# Editing a helical minibinder against a plant mitochondrial glycoprotein family protein

A tryptophan on a β-strand marks the binding site of this mitochondrial glycoprotein family protein from Mesangiospermae. Nearby strands mix acidic, small polar and branched hydrophobic side chains, and loops flank them. All structures are models, and computation rather than measurement decides whether an edit strengthens, weakens or maintains binding.

Target sequence, possibly a single domain: MRKATVDGHILRVLRNEIQYESEYAPPKEPVKEYKSFTKLYTVEDCPGEQWIKLNSFDDDESIKIEATMFDGATENIKKNGEEEMELHISLIVDVKKKDDSSTLQFVCSAWPDRLEVQKVYCIGSNEMHNLPYMGPDFNGDVRGDLRDSVYGFLEDRGIDEDLAAFLHEYITNKDRAELIRWMNKVKSFVET

Starting binder, 64 residues: SSPVRWARVFLFRMGLADPENQELIERFFKVAEKPESLSELLRIVDVIKELGSPEEIVEFLKSL

A model of the two together, with the target as the first chain:
Amino acid sequence: MRKATVDGHILRVLRNEIQYESEYAPPKEPVKEYKSFTKLYTVEDCPGEQWIKLNSFDDDESIKIEATMFDGATENIKKNGEEEMELHISLIVDVKKKDDSSTLQFVCSAWPDRLEVQKVYCIGSNEMHNLPYMGPDFNGDVRGDLRDSVYGFLEDRGIDEDLAAFLHEYITNKDRAELIRWMNKVKSFVET
Amino acid sequence: SSPVRWARVFLFRMGLADPENQELIERFFKVAEKPESLSELLRIVDVIKELGSPEEIVEFLKSL
């Protein structure tokens, strides 16, 4: 068997897979904005990067959200007894007030139907510590009115289950678009 | 910077944000200050997740 015959096989497979993904289930054009009742976020998406950013700037605040591609999964048992895999997206949310050097930072998890807060802490612009006190374990130690107030704070800024659903739809689409990009890069390499 | 912000999160989530891991933490932040893209930091984290001990992680970070 000649070397060119083996290379021809991978090229045929790649061509067929690219055609299938591009024609029968094409990725949609990525949306460039996310709009909640209170905020408009601009989406920053660099092809090939494993991250996206959402930014909102107004007279009072700037908000920066950084979200990963899918970075985990958990098995969930639905009320009807069926097993379901839920994919995880990591978020960092920075809220900075106009003319303030401090940033309020939230570490969150986006699941398909909910957004969960894991940590909340404040960072000064000139902080000397790389690992400051990051507050109590939010899910275990923060309850009652404080917990509700933190979730309300985020919800008023459009950071809630609707954002989580948006991110899941966006990242699903980006994952498909990145797969096609990867296949084309491998095909180009083999073709030389 | 985004790599330094995420370095805190990764240390927290990996269970490594503990005073007994001081050298590991210092070396990880030093590495996080270098990458020009967030994807490079993510690749480093993926390697760290496959290592079995803080000592192995420190040796890996030294090699970078």

The binder's helix 1 lies across the target's strands, helix 2 meets the loop containing N130 and L131, and helix 3 sits beside E49, Q50 and W51. Each mutant is made from, and compared with, the running best, initially the starting binder. Edited positions always belong to the binder.

## Mutant 1

R to I at position 5, W to M at position 6 and F to E at position 12 are predicted to weaken binding greatly. In helix 1, R5 forms salt bridges with target E66 and D94, W6 hydrogen-bonds to E66 while covering the strands, and F12 rests on target K119. The edits remove a cation and both aromatic side chains, but the mutant cannot be placed reliably and their effects are inseparable.

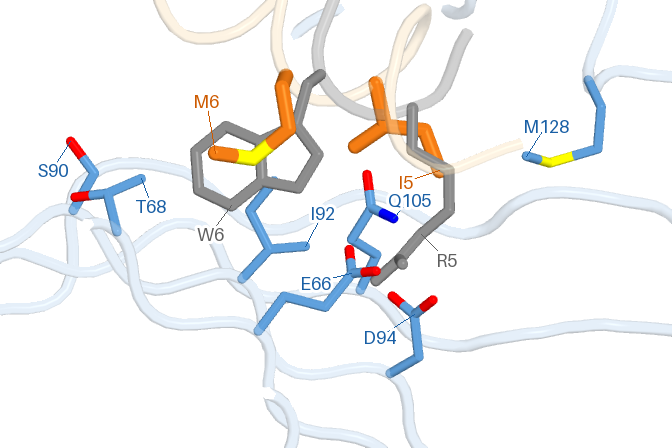
W to M at position 6 and R to I at position 5 near target E66, S90, I92 and D94, with old side chains gray, new ones orange and target residues blue. Only one of the repeated predictions is pictured each time, with dashes for its possible hydrogen bonds; only those that persist from model to model count as bonds in the text.

## Mutant 2

With S to Q at position 39, predicted binding is essentially unchanged. This helix 3 residue trades a hydrogen bond to target E49 for packing against Q50 and W51, apparently an even exchange. Serine stays.

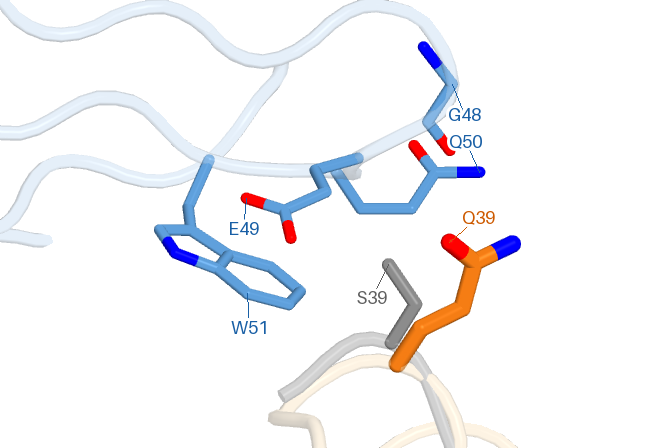
S to Q at position 39 beside target E49, Q50 and W51.

## Mutant 3

Combining R to Q at position 5, F to P at position 12 and L to N at position 42 is predicted to weaken binding sharply. No dependable model of the complex emerges. Glutamine cannot form salt bridges, proline may disrupt helix 1, and asparagine replaces a helix 3 leucine that leans on target Q50. Any of these could contribute.

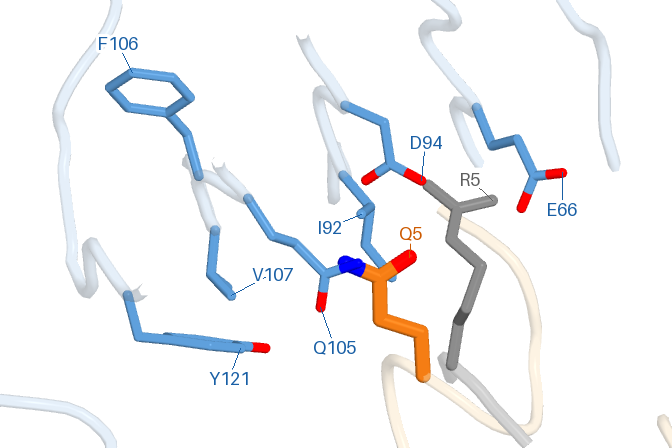
R to Q at position 5, overlaid on the earlier design's pose, near target E66, I92 and D94.

## Mutant 4

W to F at position 6 with R to I at position 13 is predicted to weaken binding severely. Phenylalanine lacks the ring NH that W6 can offer target E66, and isoleucine cannot reproduce the hydrogen bonds from R13 to target S90 and Q118. These explanations are inferences, since the mutant's placement is uncertain.

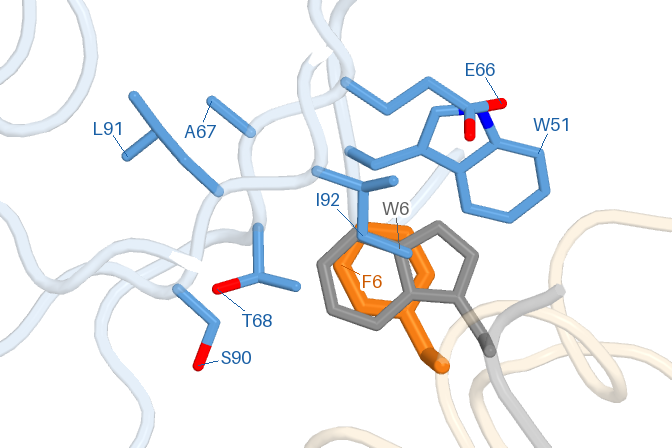
W to F at position 6 among target E66, T68, S90 and I92.

## Mutant 5

For W to L at position 6, F to W at position 12 and R to S at position 13, the prediction is much weaker binding. Leucine offers less surface than W6 spreads over target T68 and S90 to I92, serine lacks arginine's reach and charge, and position 12 grows bulkier. The geometry is unresolved, and no edit can be singled out.

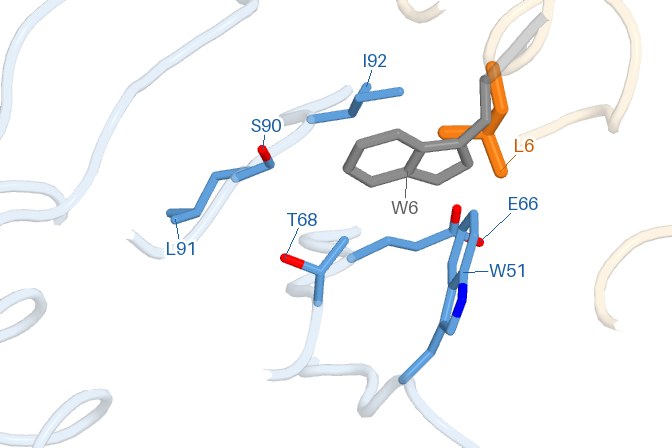
W to L at position 6, superimposed on the earlier design's pose, with target E66, T68 and I92.

## Mutant 6

I to L at position 25 is predicted to weaken binding. I25, in helix 2, packs against target L131. Leucine is equally large and hydrophobic, so the branching pattern may matter, although no trustworthy pose is available to check this.

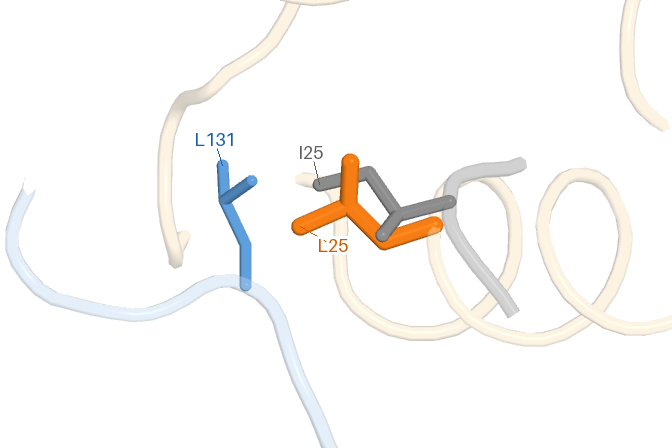
I to L at position 25 next to target L131.

## Mutant 7

On its own, R to M at position 13 is predicted to weaken binding greatly. Methionine is long and flexible but lacks the charge and the hydrogen-bond donors that R13 presents to target S90 and Q118. The complex is not convincingly modelled, yet the result suggests that losing R13 could also account for mutants 4 and 5.

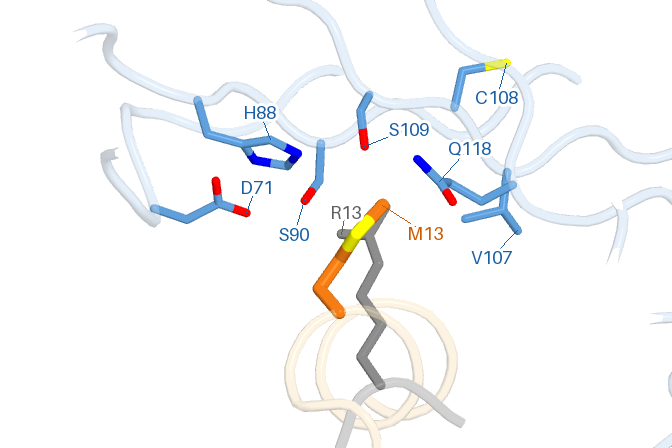
R to M at position 13 near target D71, S90 and Q118.

## Mutant 8

R to W at position 5 plus S to Y at position 37 is predicted to weaken binding substantially. Tryptophan cannot pair ionically with target E66 and D94, while tyrosine enlarges a loop residue that has no persistent target contact. Without a credible pose, the cause stays open.

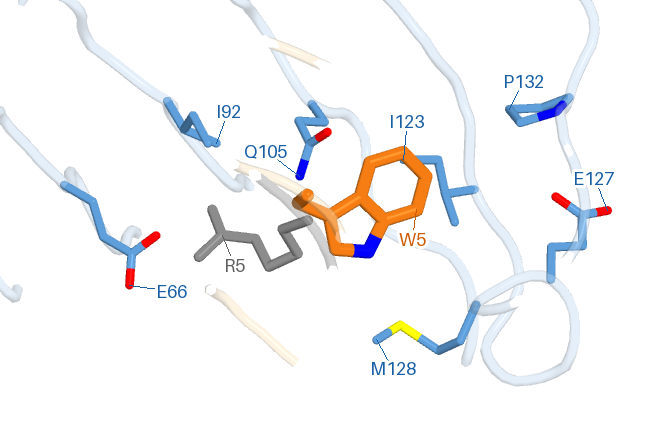
R to W at position 5 near target E66, I92 and Q105.

## Mutant 9

R to K at position 5 is predicted to strengthen binding. Lysine keeps the salt bridges to target E66 and D94, packs against I92, D94 and Q105, and avoids arginine's close approach to the positively charged target K64. Reduced repulsion is a plausible explanation. Elsewhere, binder S37 gains a hydrogen bond to target E49, and binder S39 settles against E49 and Q50. This mutant becomes the running best.

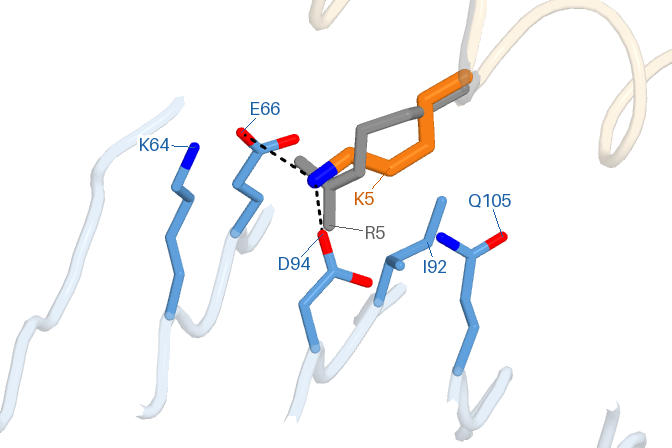
R to K at position 5 with target K64, E66, D94 and Q105.

## Mutant 10

Together, V to F at position 9, L to M at position 11 and S to V at position 37 are predicted to weaken binding sharply. Binder V9 sits on target I92 and V107, where phenylalanine may not fit. L11 only grazes target L131, and valine lacks the hydroxyl that S37 offers target E49. The mutant's orientation is uncertain, so crowding remains conjecture.

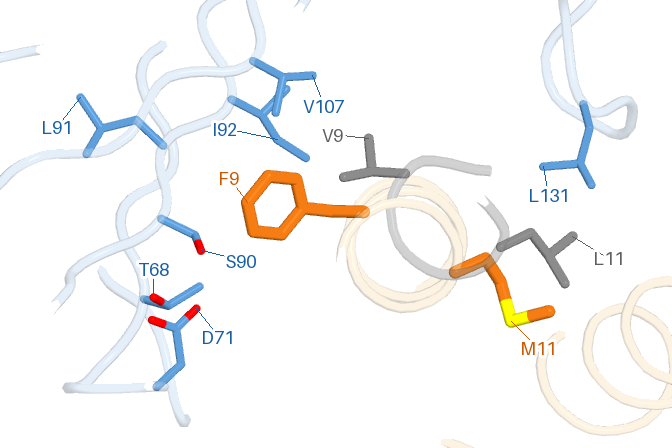
V to F at position 9 and L to M at position 11 near target I92, V107 and L131.

## Mutant 11

R to K at position 13 with S to G at position 39 is predicted to weaken binding. Lysine preserves the hydrogen bond to target S90. Glycine, however, gives up serine's hydrogen bonds and packing with target E49 and Q50, and binder S37 also releases E49. Added packing by binder K5 and R8 apparently does not compensate.

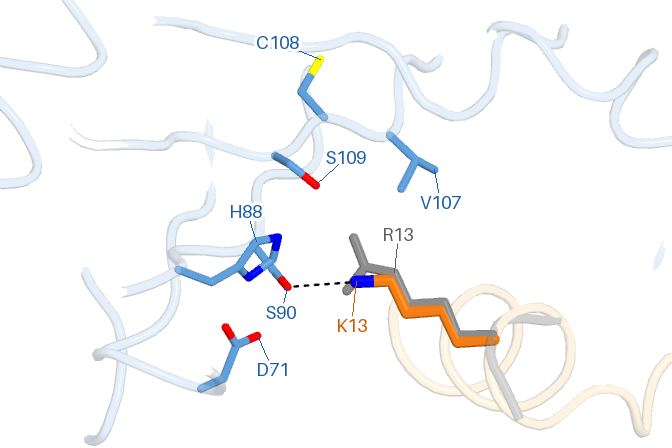
R to K at position 13 beside target D71, H88 and S90.

## Mutant 12

Pairing R to K at position 13 with P to S at position 35 is predicted to strengthen binding. K13 still hydrogen-bonds to target S90, and loop position 35 makes no lasting target contact before or after, so the contacts do not explain the gain. The contrast with mutant 11 casts suspicion on the glycine there, without isolating it. Both edits join the running best.

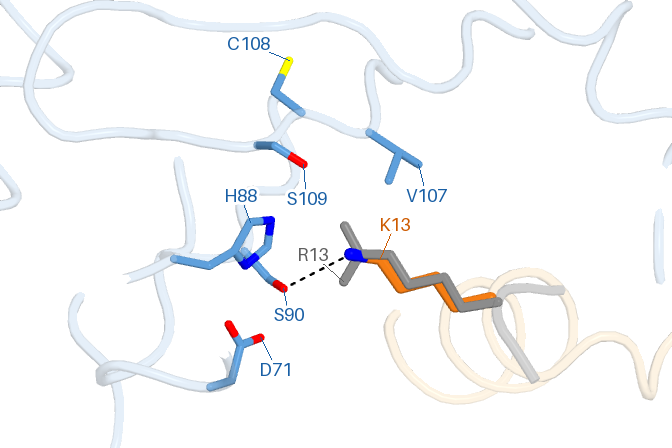
R to K at position 13 with target S90, V107 and S109.

## Mutant 13

L to V at position 11 and F to D at position 29 are predicted to weaken binding greatly. Both original residues pack on target L131, and neither replacement maintains a target contact, probably leaving that leucine poorly covered. Binder K5 also moves close to the like charge of target K64.

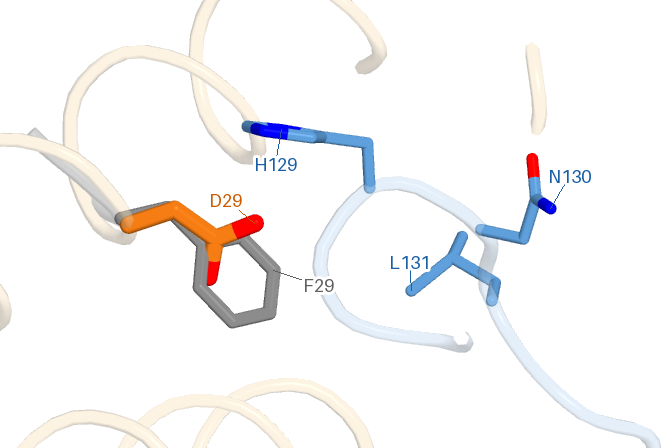
F to D at position 29 by target H129, N130 and L131.

## Mutant 14

With K to R at position 5 and K to A at position 13, predicted binding becomes far weaker. Arginine keeps the salt bridges but again approaches target K64, and alanine cannot hydrogen-bond to target S90. Binder L42 also loses its packing on target Q50 and T68. Mutants 7 and 9 suggest that both edits contribute.

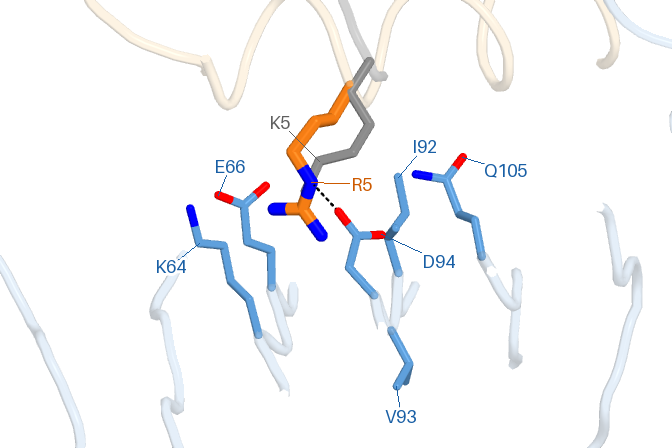
K to R at position 5 among target K64, E66 and D94.

## Mutant 15

K to H at position 5, F to W at position 12 and F to Q at position 29 are predicted to weaken binding. Histidine, shorter and mostly neutral, loses the salt bridges to target E66 and D94. Glutamine merely brushes the target loop around L131, and binder K13 lets go of target S90. Tryptophan retains target K119 and M134 and adds Q118, so it need not be the culprit.

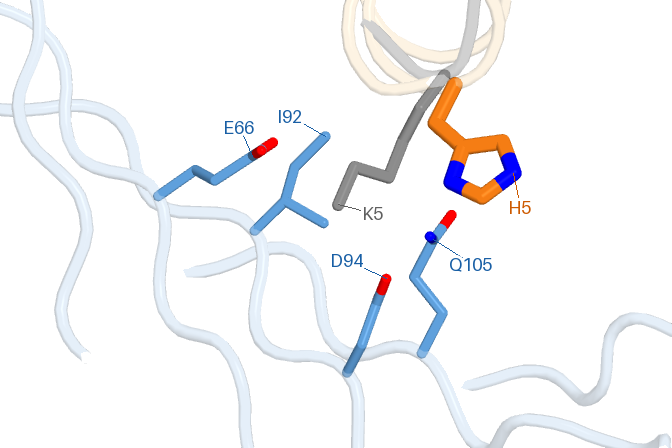
K to H at position 5 near target E66, I92, D94 and Q105.

## Mutant 16

F to I at position 29, L to V at position 38 and L to I at position 42 are jointly predicted to strengthen binding. All remain hydrophobic: I29 packs on target N130 instead of L131, V38 retains W51, and I42 keeps Q50 but leaves T68. Binder S2 now touches target W51, while binder R8 and R43 gain hydrogen bonds to the H129 backbone and Q50, respectively. These gains may outweigh the loss of binder L11's contact with L131 and K13's bond to S90. All three edits are kept, with none individually credited.

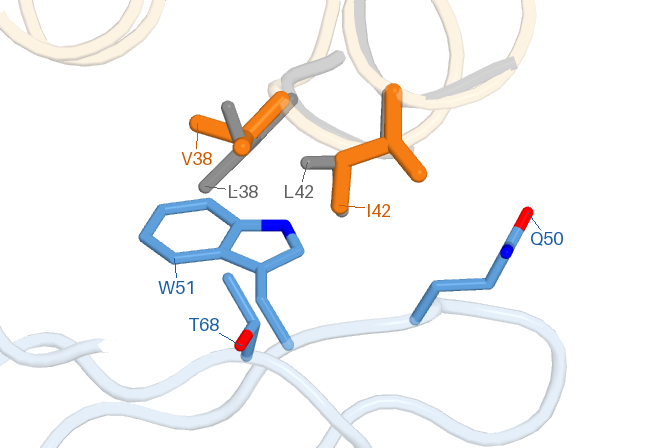
L to I at position 42 and L to V at position 38 beside target Q50, W51 and T68.

## The best design and what the target favors

Mutant 16 is the best overall, with a confidently modelled interface and much stronger predicted binding than the start. It carries K5, K13, I29, S35, V38 and I42.

Final sequence: SSPVKWARVFLFKMGLADPENQELIERFIKVAEKSESVSELIRIVDVIKELGSPEEIVEFLKSL

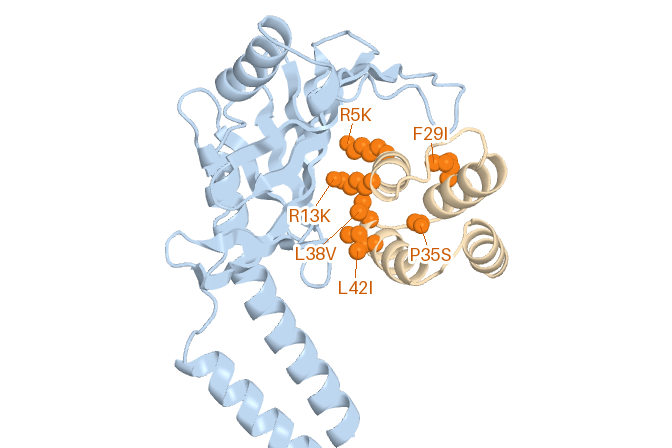
The final complex, with the target pale blue, the binder pale orange and side chains differing from the start as orange spheres.

On helix 1, the predictions favor lysine at position 5, pairing with target E66 and D94 while avoiding K64. They support keeping binder W6 and V9 over the strands around target I92, and an aromatic residue at position 12 against target K119, although none of these was edited alone. Position 13 appears to need arginine or lysine, even though its bond to target S90 is absent from the final model.

At the target's N130 and L131, the preferred arrangement uses binder R8 for backbone hydrogen bonds, with isoleucine at position 25 and a hydrophobic residue at 29. Along target E49 to W51, it combines binder S37, S39 and R43 as hydrogen-bonding partners with branched hydrophobic residues at 38 and 42. Glutamine is also tolerated at 39.

The predictions argue against neutral residues at positions 5 and 13 and leucine at 25. More tentatively, from combined edits, they discourage replacing W6, added bulk at 9, proline or glutamate at 12, polar residues at 29 and glycine at 39.